# Side-chain replacements in a minibinder for a bacterial dehydratase

The target, a putative bacterial pterin-4-alpha-carbinolamine dehydratase: MTDLPEGWTREGEEITRAFRFADFSEAWGFMSRVALLAERADHHPDWRNVWNLVEIRLTTHDAQGLTPKDLALAAAINDLI

The starting minibinder, 85 residues long: EKTLKEIFDEVSENMLKNILPFVKDDKKDEVIKEFFKMKDEVMKEIEENKIEEFSFELLQKYGWKLLDNEVKFFRKNRDKYLKPQ

Folding the sequences together gives this model.
């Protein structure tokens, strides 16, 4: 797991990326799409929203670190933008 | 100047627009109907709390409630409604 999807940064046992949108409504449209990607993958992010900002953090808690599931979901999220 | 309800309507409509491409073509009308039920639950809470003033904190609160309803719905019905990868 040495190569992270574009825009994602490793922070300890997590990878993170921040996404900024034109407004609150666009951020929430994005979050709705991410929620569905997570459900398909059965792998869910830790995330927060402040206005037009969405911060997403991925890790695999059972593994106490990163797994291919984290990288795959991060890449799928990148394809949404 | 828009009210909380008016802005929430706009946000929820955009959320639905973003959900539909993931939904099986023959299930889209049903998902639309179910989404409006989810939205109505949140709208009732806004109305019952007599919230007249807009704040972004309140908009976020109710946005999260609607997103949680979306997640719960699709978690229970994943294979029925969602297109495969």
């Amino acid at each position: 797991m040495t190569d992270l999807p574009e825009g994602w940064t490793r922070e300890g046992e997590e990878i993170t990326r921040a996404f900024r949108f034109a407004d609150f409504s666009e951020a929430w449209g994005f979050m709705s799409r991410v929620a569905l990607l997570a459900e398909r993958a059965d792998h869910h992010p830790d995330w927060r929203n402040v206005w037009n900002l969405v911060e997403i953090r991925l890790t695999t808690h059972d593994a106490q670190g990163l797994t291919p599931k984290d990288l795959a979901l991060a890449a799928a999220i990148n394809d949404l933008i | 100047e828009k009210t909380l309800k008016e802005i929430f309507d706009e946000v929820s409509e955009n959320m639905l627009k973003n959900i539909l491409p993931f939904v099986k073509d023959d299930k889209k009308d049903e998902v639309i109907k179910e989404f409006f039920k989810m939205k109505d639950e949140v709208m009732k809470e806004i109305e019952e709390n007599k919230i007249e003033e807009f704040s972004f904190e309140l908009l976020q609160k109710y946005g999260w409630k609607l997103l949680d309803n979306e997640v719960k719905f699709f978690r229970k019905n994943r294979d029925k409604y969602l297109k495969p990868q």

The site on the target was largely helical. It ran from an aromatic cluster (F24, W28, W47 and W51, beside polar N49), past M31, S32 and L36, to a charged end at E39 and R40. The binder met it mainly with helices 1 and 3 and its C-terminal loop.

All structures and binding outcomes here were computed predictions, never measured in an assay. Each mutant was built from, and compared with, the working design, meaning the best one so far.

## 1. F56V, W64I and L82W

If tested, the mutant with F56V, W64I and L82W was expected to come out behind the starting design. Originally, F56 lay against target W51, W64 against target W28, M31 and W47, and L82 against target L36. The mutant could not be placed reliably. Shrinking two aromatics on helix 3 may have cost nonpolar packing, though the bulkier loop residue could also have contributed.

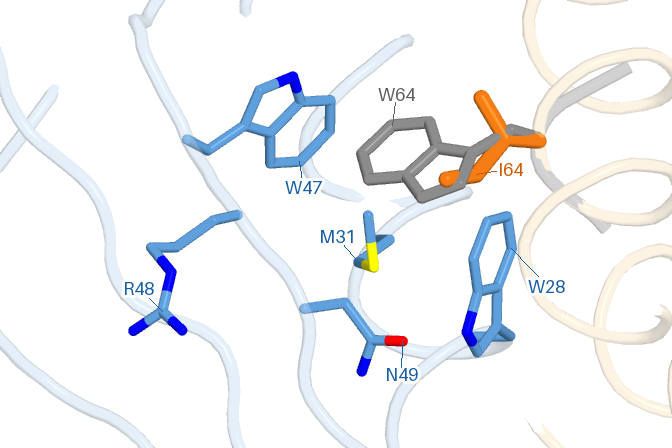
W64I overlaid on the earlier pose, with the old side chain gray, the new one orange, and target W28, M31 and W47 among the blue residues. These views use one predicted model apiece and draw its polar contacts as dashes; the text goes by what most predictions agree on, which may be fewer bonds.

## 2. N18V and F74V

With N18V and F74V, the binder's engagement with the target was predicted to be impaired. N18 on helix 1 had touched target G29 and hydrogen-bonded to target R33, while F74 on helix 3 covered target L36. No dependable pose emerged, but valine offers neither an amide's hydrogen bonds nor a ring's reach.

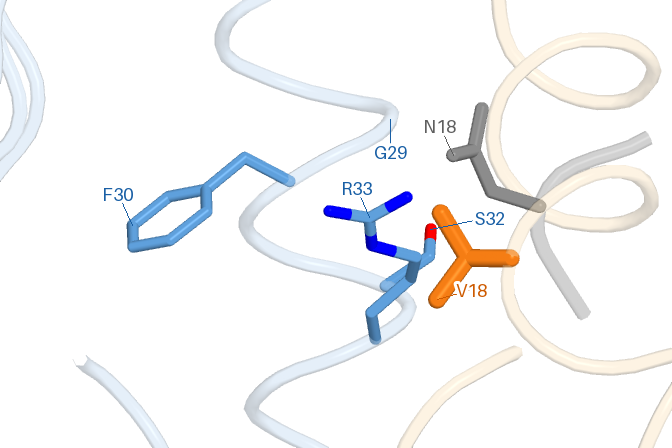
N18V overlaid on the earlier pose, near target G29, S32 and R33.

## 3. R75Q and R78A

What R75Q and R78A did, basically, was reduce predicted binding. Both helix 3 arginines had formed salt bridges with target E39, and R78 also with target D42. The new binding mode was uncertain, but removing positive charge opposite an acidic patch was a plausible cause.

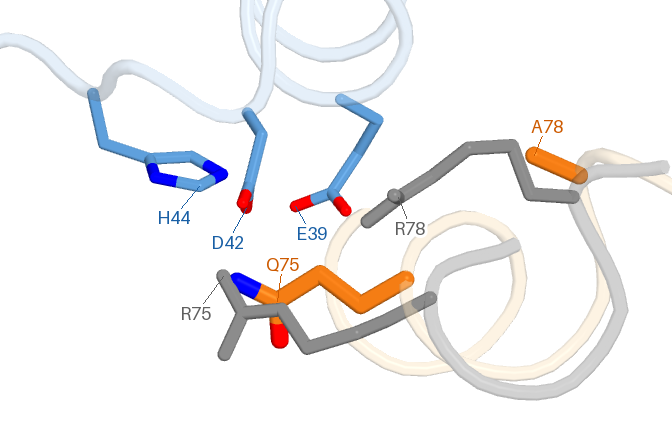
R75Q and R78A overlaid on the earlier pose, near target E39, D42 and H44.

## 4. I19L and R75M

In a test, I19L with R75M would be expected to trail the working design. I19 on helix 1 had rested on target L36, and R75 had paired with target E39. Methionine kept much of arginine's length without its charge, while leucine shifted a branch point. With no trustworthy pose, either could have been responsible.

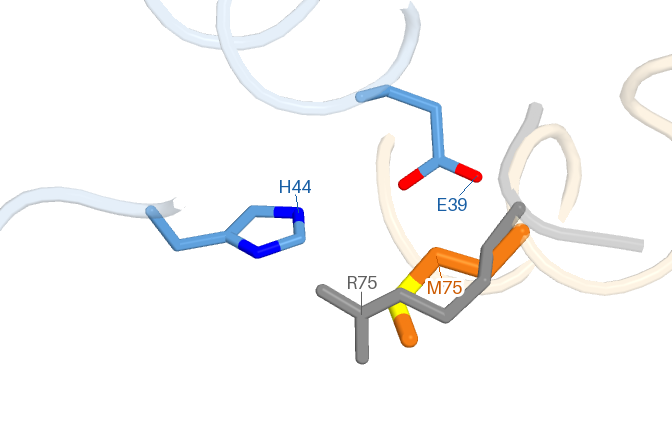
R75M beside target E39 and H44.

## 5. N14L, F56L and R78K

Taking on N14L, F56L and R78K impaired modelled engagement. N14 on helix 1 had hydrogen-bonded to the backbone of target S25, F56 had met target W51, and R78 had bridged target E39 and D42. The new contacts were unresolved. Lysine preserved the charge, so the lost amide and ring were reasonable suspects.

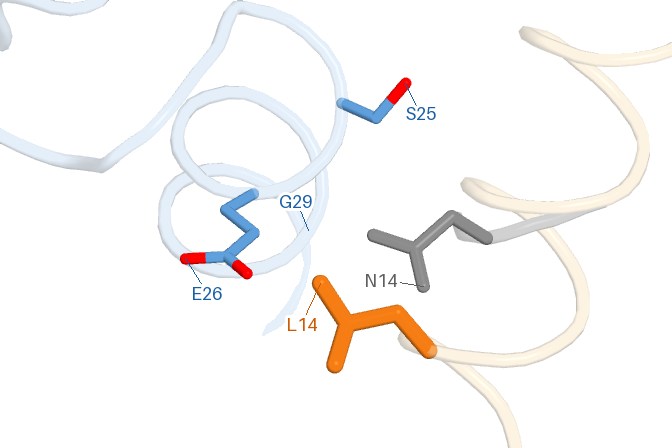
N14L beside target S25, E26 and G29.

## 6. W64Q, L67T and R78N

The net effect of W64Q, L67T and R78N was weaker computed binding. W64 and L67, a turn apart on helix 3, had both covered target W28, M31 and W47. Smaller, polar side chains probably suited that greasy surface poorly, and asparagine could not replace R78's salt bridges. The mutant found no convincing position.

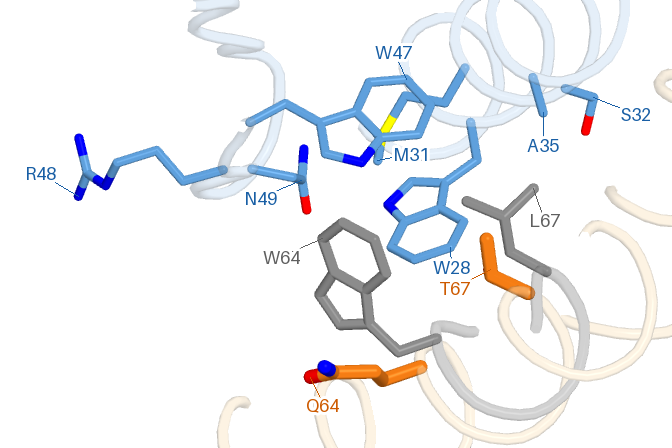
L67T and W64Q overlaid on the earlier pose, near target W28, M31 and W47.

## 7. V11A and R78Y

If tested, V11A with R78Y was predicted to fall behind the working design, still the starting sequence. V11 on helix 1 had nestled against target F24, S25 and W28. Alanine would fill less of that space, and tyrosine offered no charge to target E39 and D42, although no reliable structure confirmed either explanation.

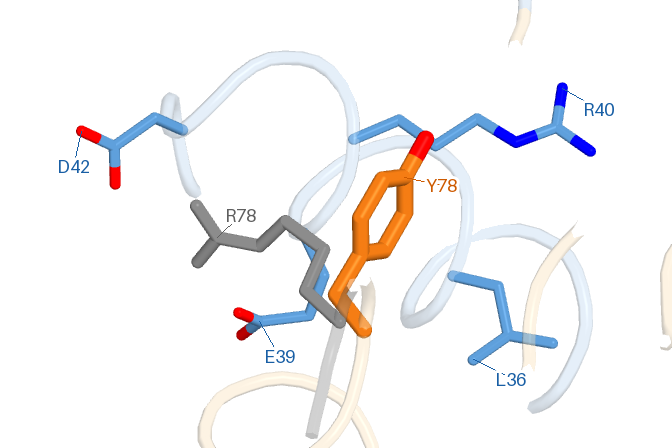
R78Y overlaid on the earlier pose, near target E39, R40 and D42.

## 8. F56Y and R78K

With F56Y and R78K, engagement was predicted to be enhanced. Where F56 had met only target W51, Y56 also reached target F24 and V50 and hydrogen-bonded to the backbone of target N49. K78 kept the hydrogen bond to the backbone of target E39 but lost the salt bridges. Tyrosine, which adds a hydroxyl while keeping the ring, seemed the likelier source of the gain, though it was not tried alone. Both replacements were carried forward.

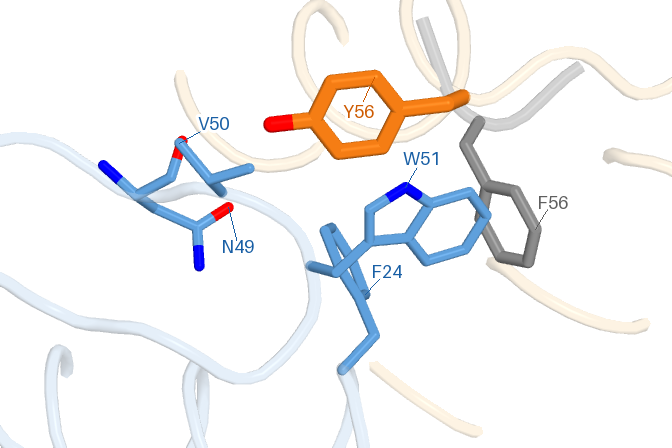
F56Y beside target F24, N49, V50 and W51.

## 9. Y56L and Q85S

What Y56L and Q85S did was reduce predicted binding sharply. Terminal Q85 had only grazed target R40, whereas Y56 had engaged target F24, N49, V50 and W51. The mutant's placement was uncertain, but losing both ring and hydroxyl probably mattered more than shortening the last side chain.

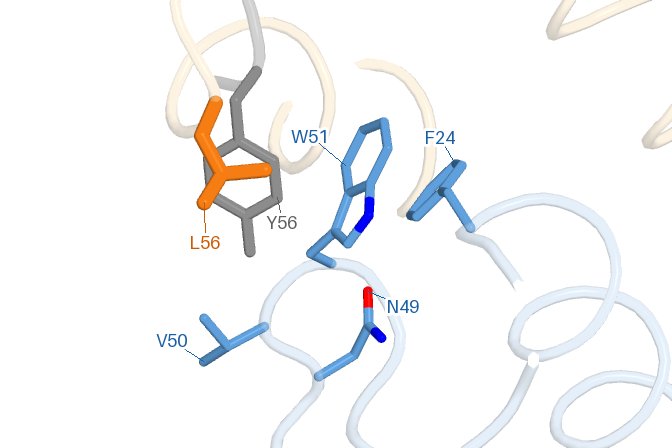
Y56L beside target F24, N49, V50 and W51.

## 10. N18L and G63W

Put to a test, N18L with G63W was expected to finish far behind the working design. N18 had lain against target G29 and R33, and G63 on helix 3 had just brushed target W28. No credible pose resulted. Tryptophan may have been too large for the gap over glycine, and leucine also removed a polar group near target R33.

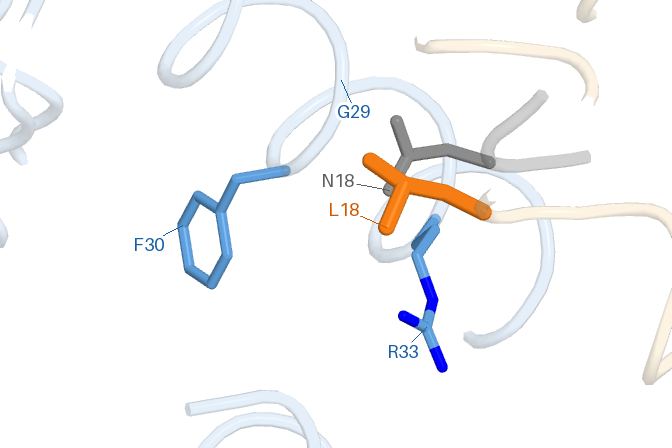
N18L beside target G29, F30 and R33.

## 11. F54H and Y56W

Once the binder took on F54H and Y56W, its modelled engagement was severely impaired. Loop residue F54 had skimmed target W51, and Y56 had fitted against target F24, V50 and W51. The complex was left unresolved. Tryptophan's larger ring may have fitted badly and could not supply the hydroxyl, while histidine made the loop more polar.

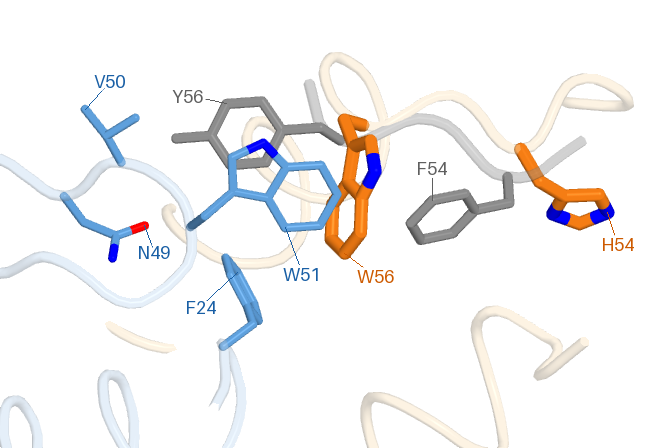
Y56W and F54H overlaid on the earlier pose, near target F24, N49, V50 and W51.

## 12. F35Y, Q60N and G63S

Together, F35Y, Q60N and G63S boosted predicted binding greatly. On helix 3, S63 settled against target F24 and W28, where glycine had hardly reached. N60 kept a hydrogen bond to target N49 but lost the one to its backbone, and binder I19 gained contact with target S32. Position 35 on helix 2 made no lasting target contact before or after.

Serine may have filled a small gap while the shorter amide let the helix sit closer, but no replacement was isolated. All three entered the working design.

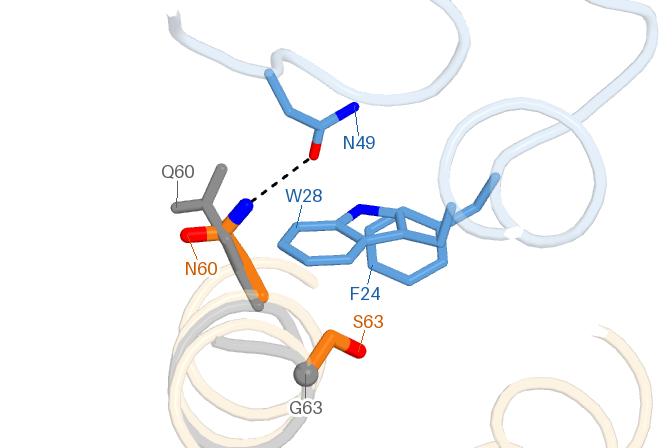
Q60N and G63S beside target F24, W28 and N49.

## 13. N18S and E70K

If tested, N18S with E70K was expected to come out behind the working design. S18 still touched target G29 and R33 but lost the hydrogen bond to the latter. K70 on helix 3 stayed against target S32 and added a hydrogen bond. Elsewhere, binder I19 gained target R33, while binder M15, L67 and L82 lost target S32, M31 and L36, respectively. The charge reversal may have unsettled the surrounding packing.

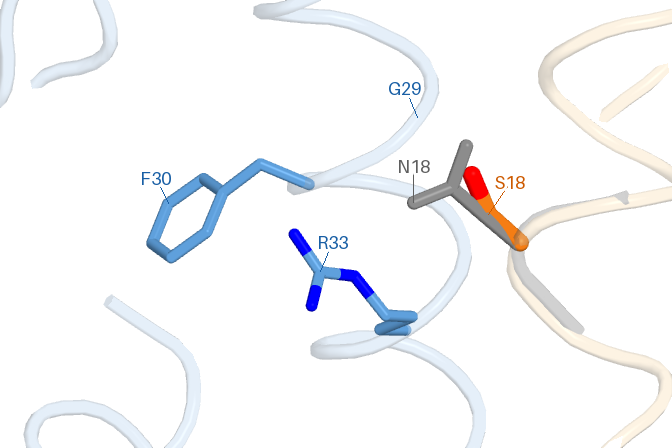
N18S beside target G29, F30 and R33.

## 14. N60V, E70H and K83Y

With N60V, E70H and K83Y, engagement was predicted to be badly impaired. V60 traded the hydrogen bond to target N49 for contact with target F24, and H70 let go of target S32. In the loop, Y83 kept its backbone bond to target R40.

Binder Y56 also lost its bonds to target N49, and binder F54 left target W51. Helix 1 gained some packing, but its E10 approached the like-charged target D23. Disruption of the polar network around target N49 was one likely cost.

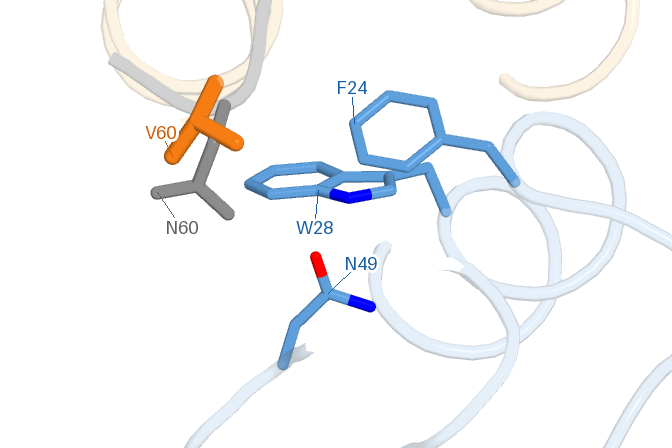
N60V beside target F24, W28 and N49.

## 15. M15K and S63L

What M15K and S63L did, basically, was cut computed binding steeply. K15 on helix 1 still met target W28 and S32, even adding a hydrogen bond to the serine, and L63 still met target F24 and W28. These local contacts did not explain the drop. However, binder F54, L67 and K78 lost contacts with target W51, M31 and E39, respectively, suggesting that a buried charge or excess bulk had shifted the interface.

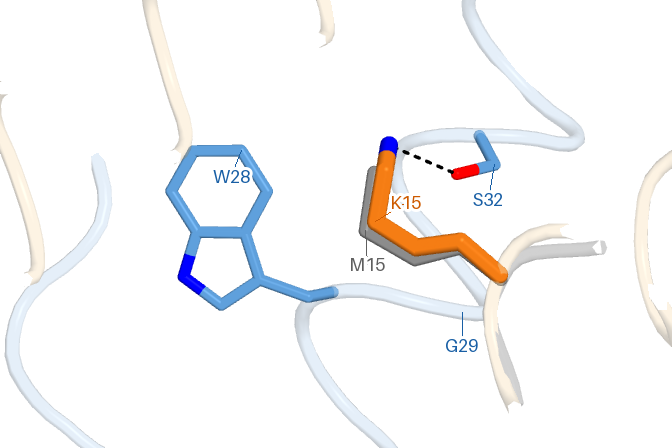
M15K beside target W28, G29 and S32.

## 16. N14L, I19N and L59F

In a test, N14L, I19N and L59F would be expected to land far behind the working design. N14 had hydrogen-bonded to target S25, I19 had covered target S32 and L36, and L59 on helix 3 had touched target F24. No reliable pose was found. Polarity was reversed at both helix 1 positions, probably mismatching their partners, and phenylalanine may have added crowding.

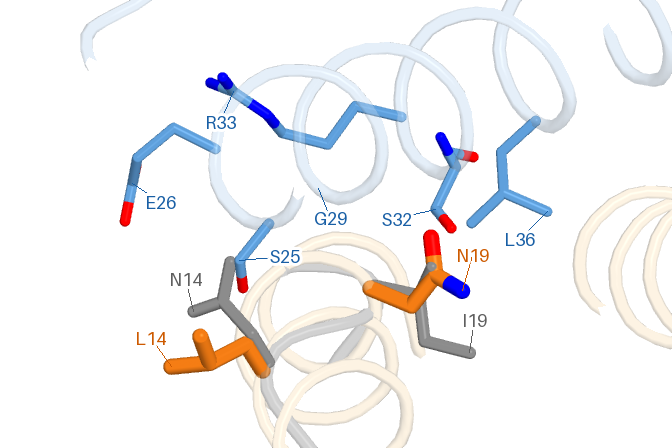
I19N and N14L overlaid on the earlier pose, near target S25, S32 and L36.

## 17. N18S and V71I

Taking on N18S and V71I enhanced predicted engagement. S18 again touched target G29 and R33 without asparagine's hydrogen bond. On helix 3, V71 had leaned on target E39, whereas I71 met target A35, a more natural partner for a hydrocarbon. Binder V11 also gained target W28, and binder L67 gained target S32.

Since N18S had fared worse with E70K on the same background, the partner replacement apparently made the difference, and serine's own effect remained unknown. N18S and V71I were both kept.

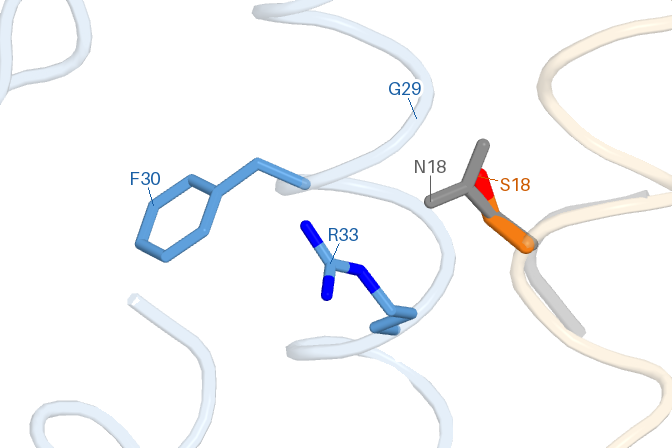
N18S beside target G29, F30 and R33.

## 18. D9E and E53K

In essence, D9E and E53K left predicted binding about as it was. Neither position 9 on helix 1 nor loop position 53 held a steady target contact before or after, which probably explained why even a charge reversal was tolerated. Neither replacement was kept.

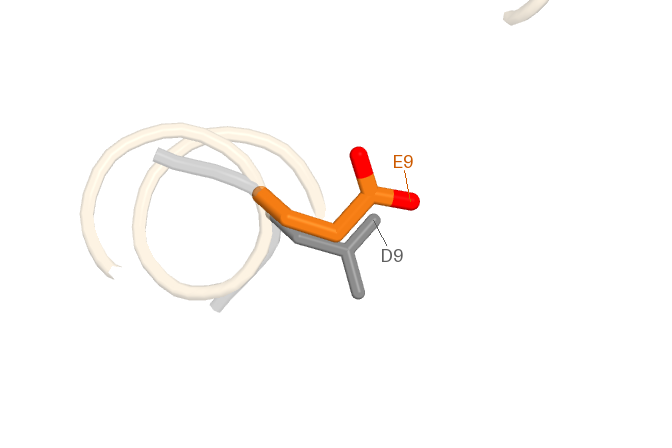
D9E, with no target residue near enough to be drawn.

## The final design and what the target favored

The best design was mutant 17, carrying N18S, F35Y, F56Y, Q60N, G63S, V71I and R78K. It was predicted to bind far better than the start, with a confidently modelled interface.

Its sequence: EKTLKEIFDEVSENMLKSILPFVKDDKKDEVIKEYFKMKDEVMKEIEENKIEEFSYELLNKYSWKLLDNEIKFFRKNKDKYLKPQ

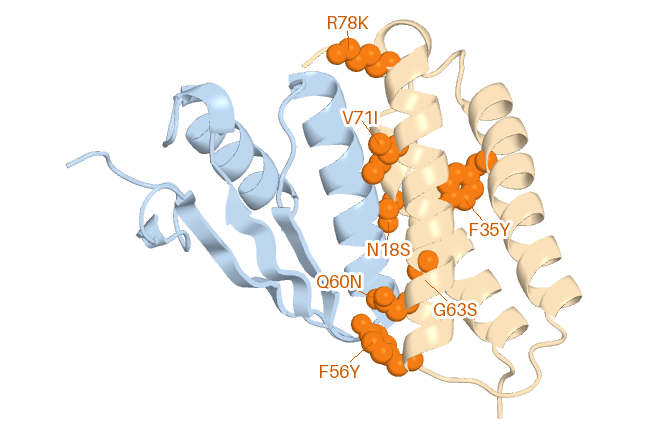
The whole final complex, with the target pale blue, the binder pale orange and side chains that differ from the start as orange spheres.

Because replacements came in groups, preferences at single positions remained inferences. At the target's aromatic cluster, the predictions favored a nonpolar face of binder V11, M15, L59, W64 and L67, with a small serine at 63. Beside it, they favored tyrosine at 56 and asparagine at 60, both hydrogen-bonding to target N49, and a polar N14 facing target S25.

Farther along, they favored hydrophobic binder I19, F22, I71 and F74 over target A35 and L36, then basic side chains at 75 and 78 opposite target E39, with the binder's tail against target R40.

The predictions disfavored mutants that put leucine, valine or tryptophan at binder position 56, bulk at 63, or lysine or histidine at 70. They also argued against shrinking or charging the nonpolar face, replacing the amides at 14, 18 and 60 with hydrocarbons, and neutralizing the residues facing the target's acidic patch.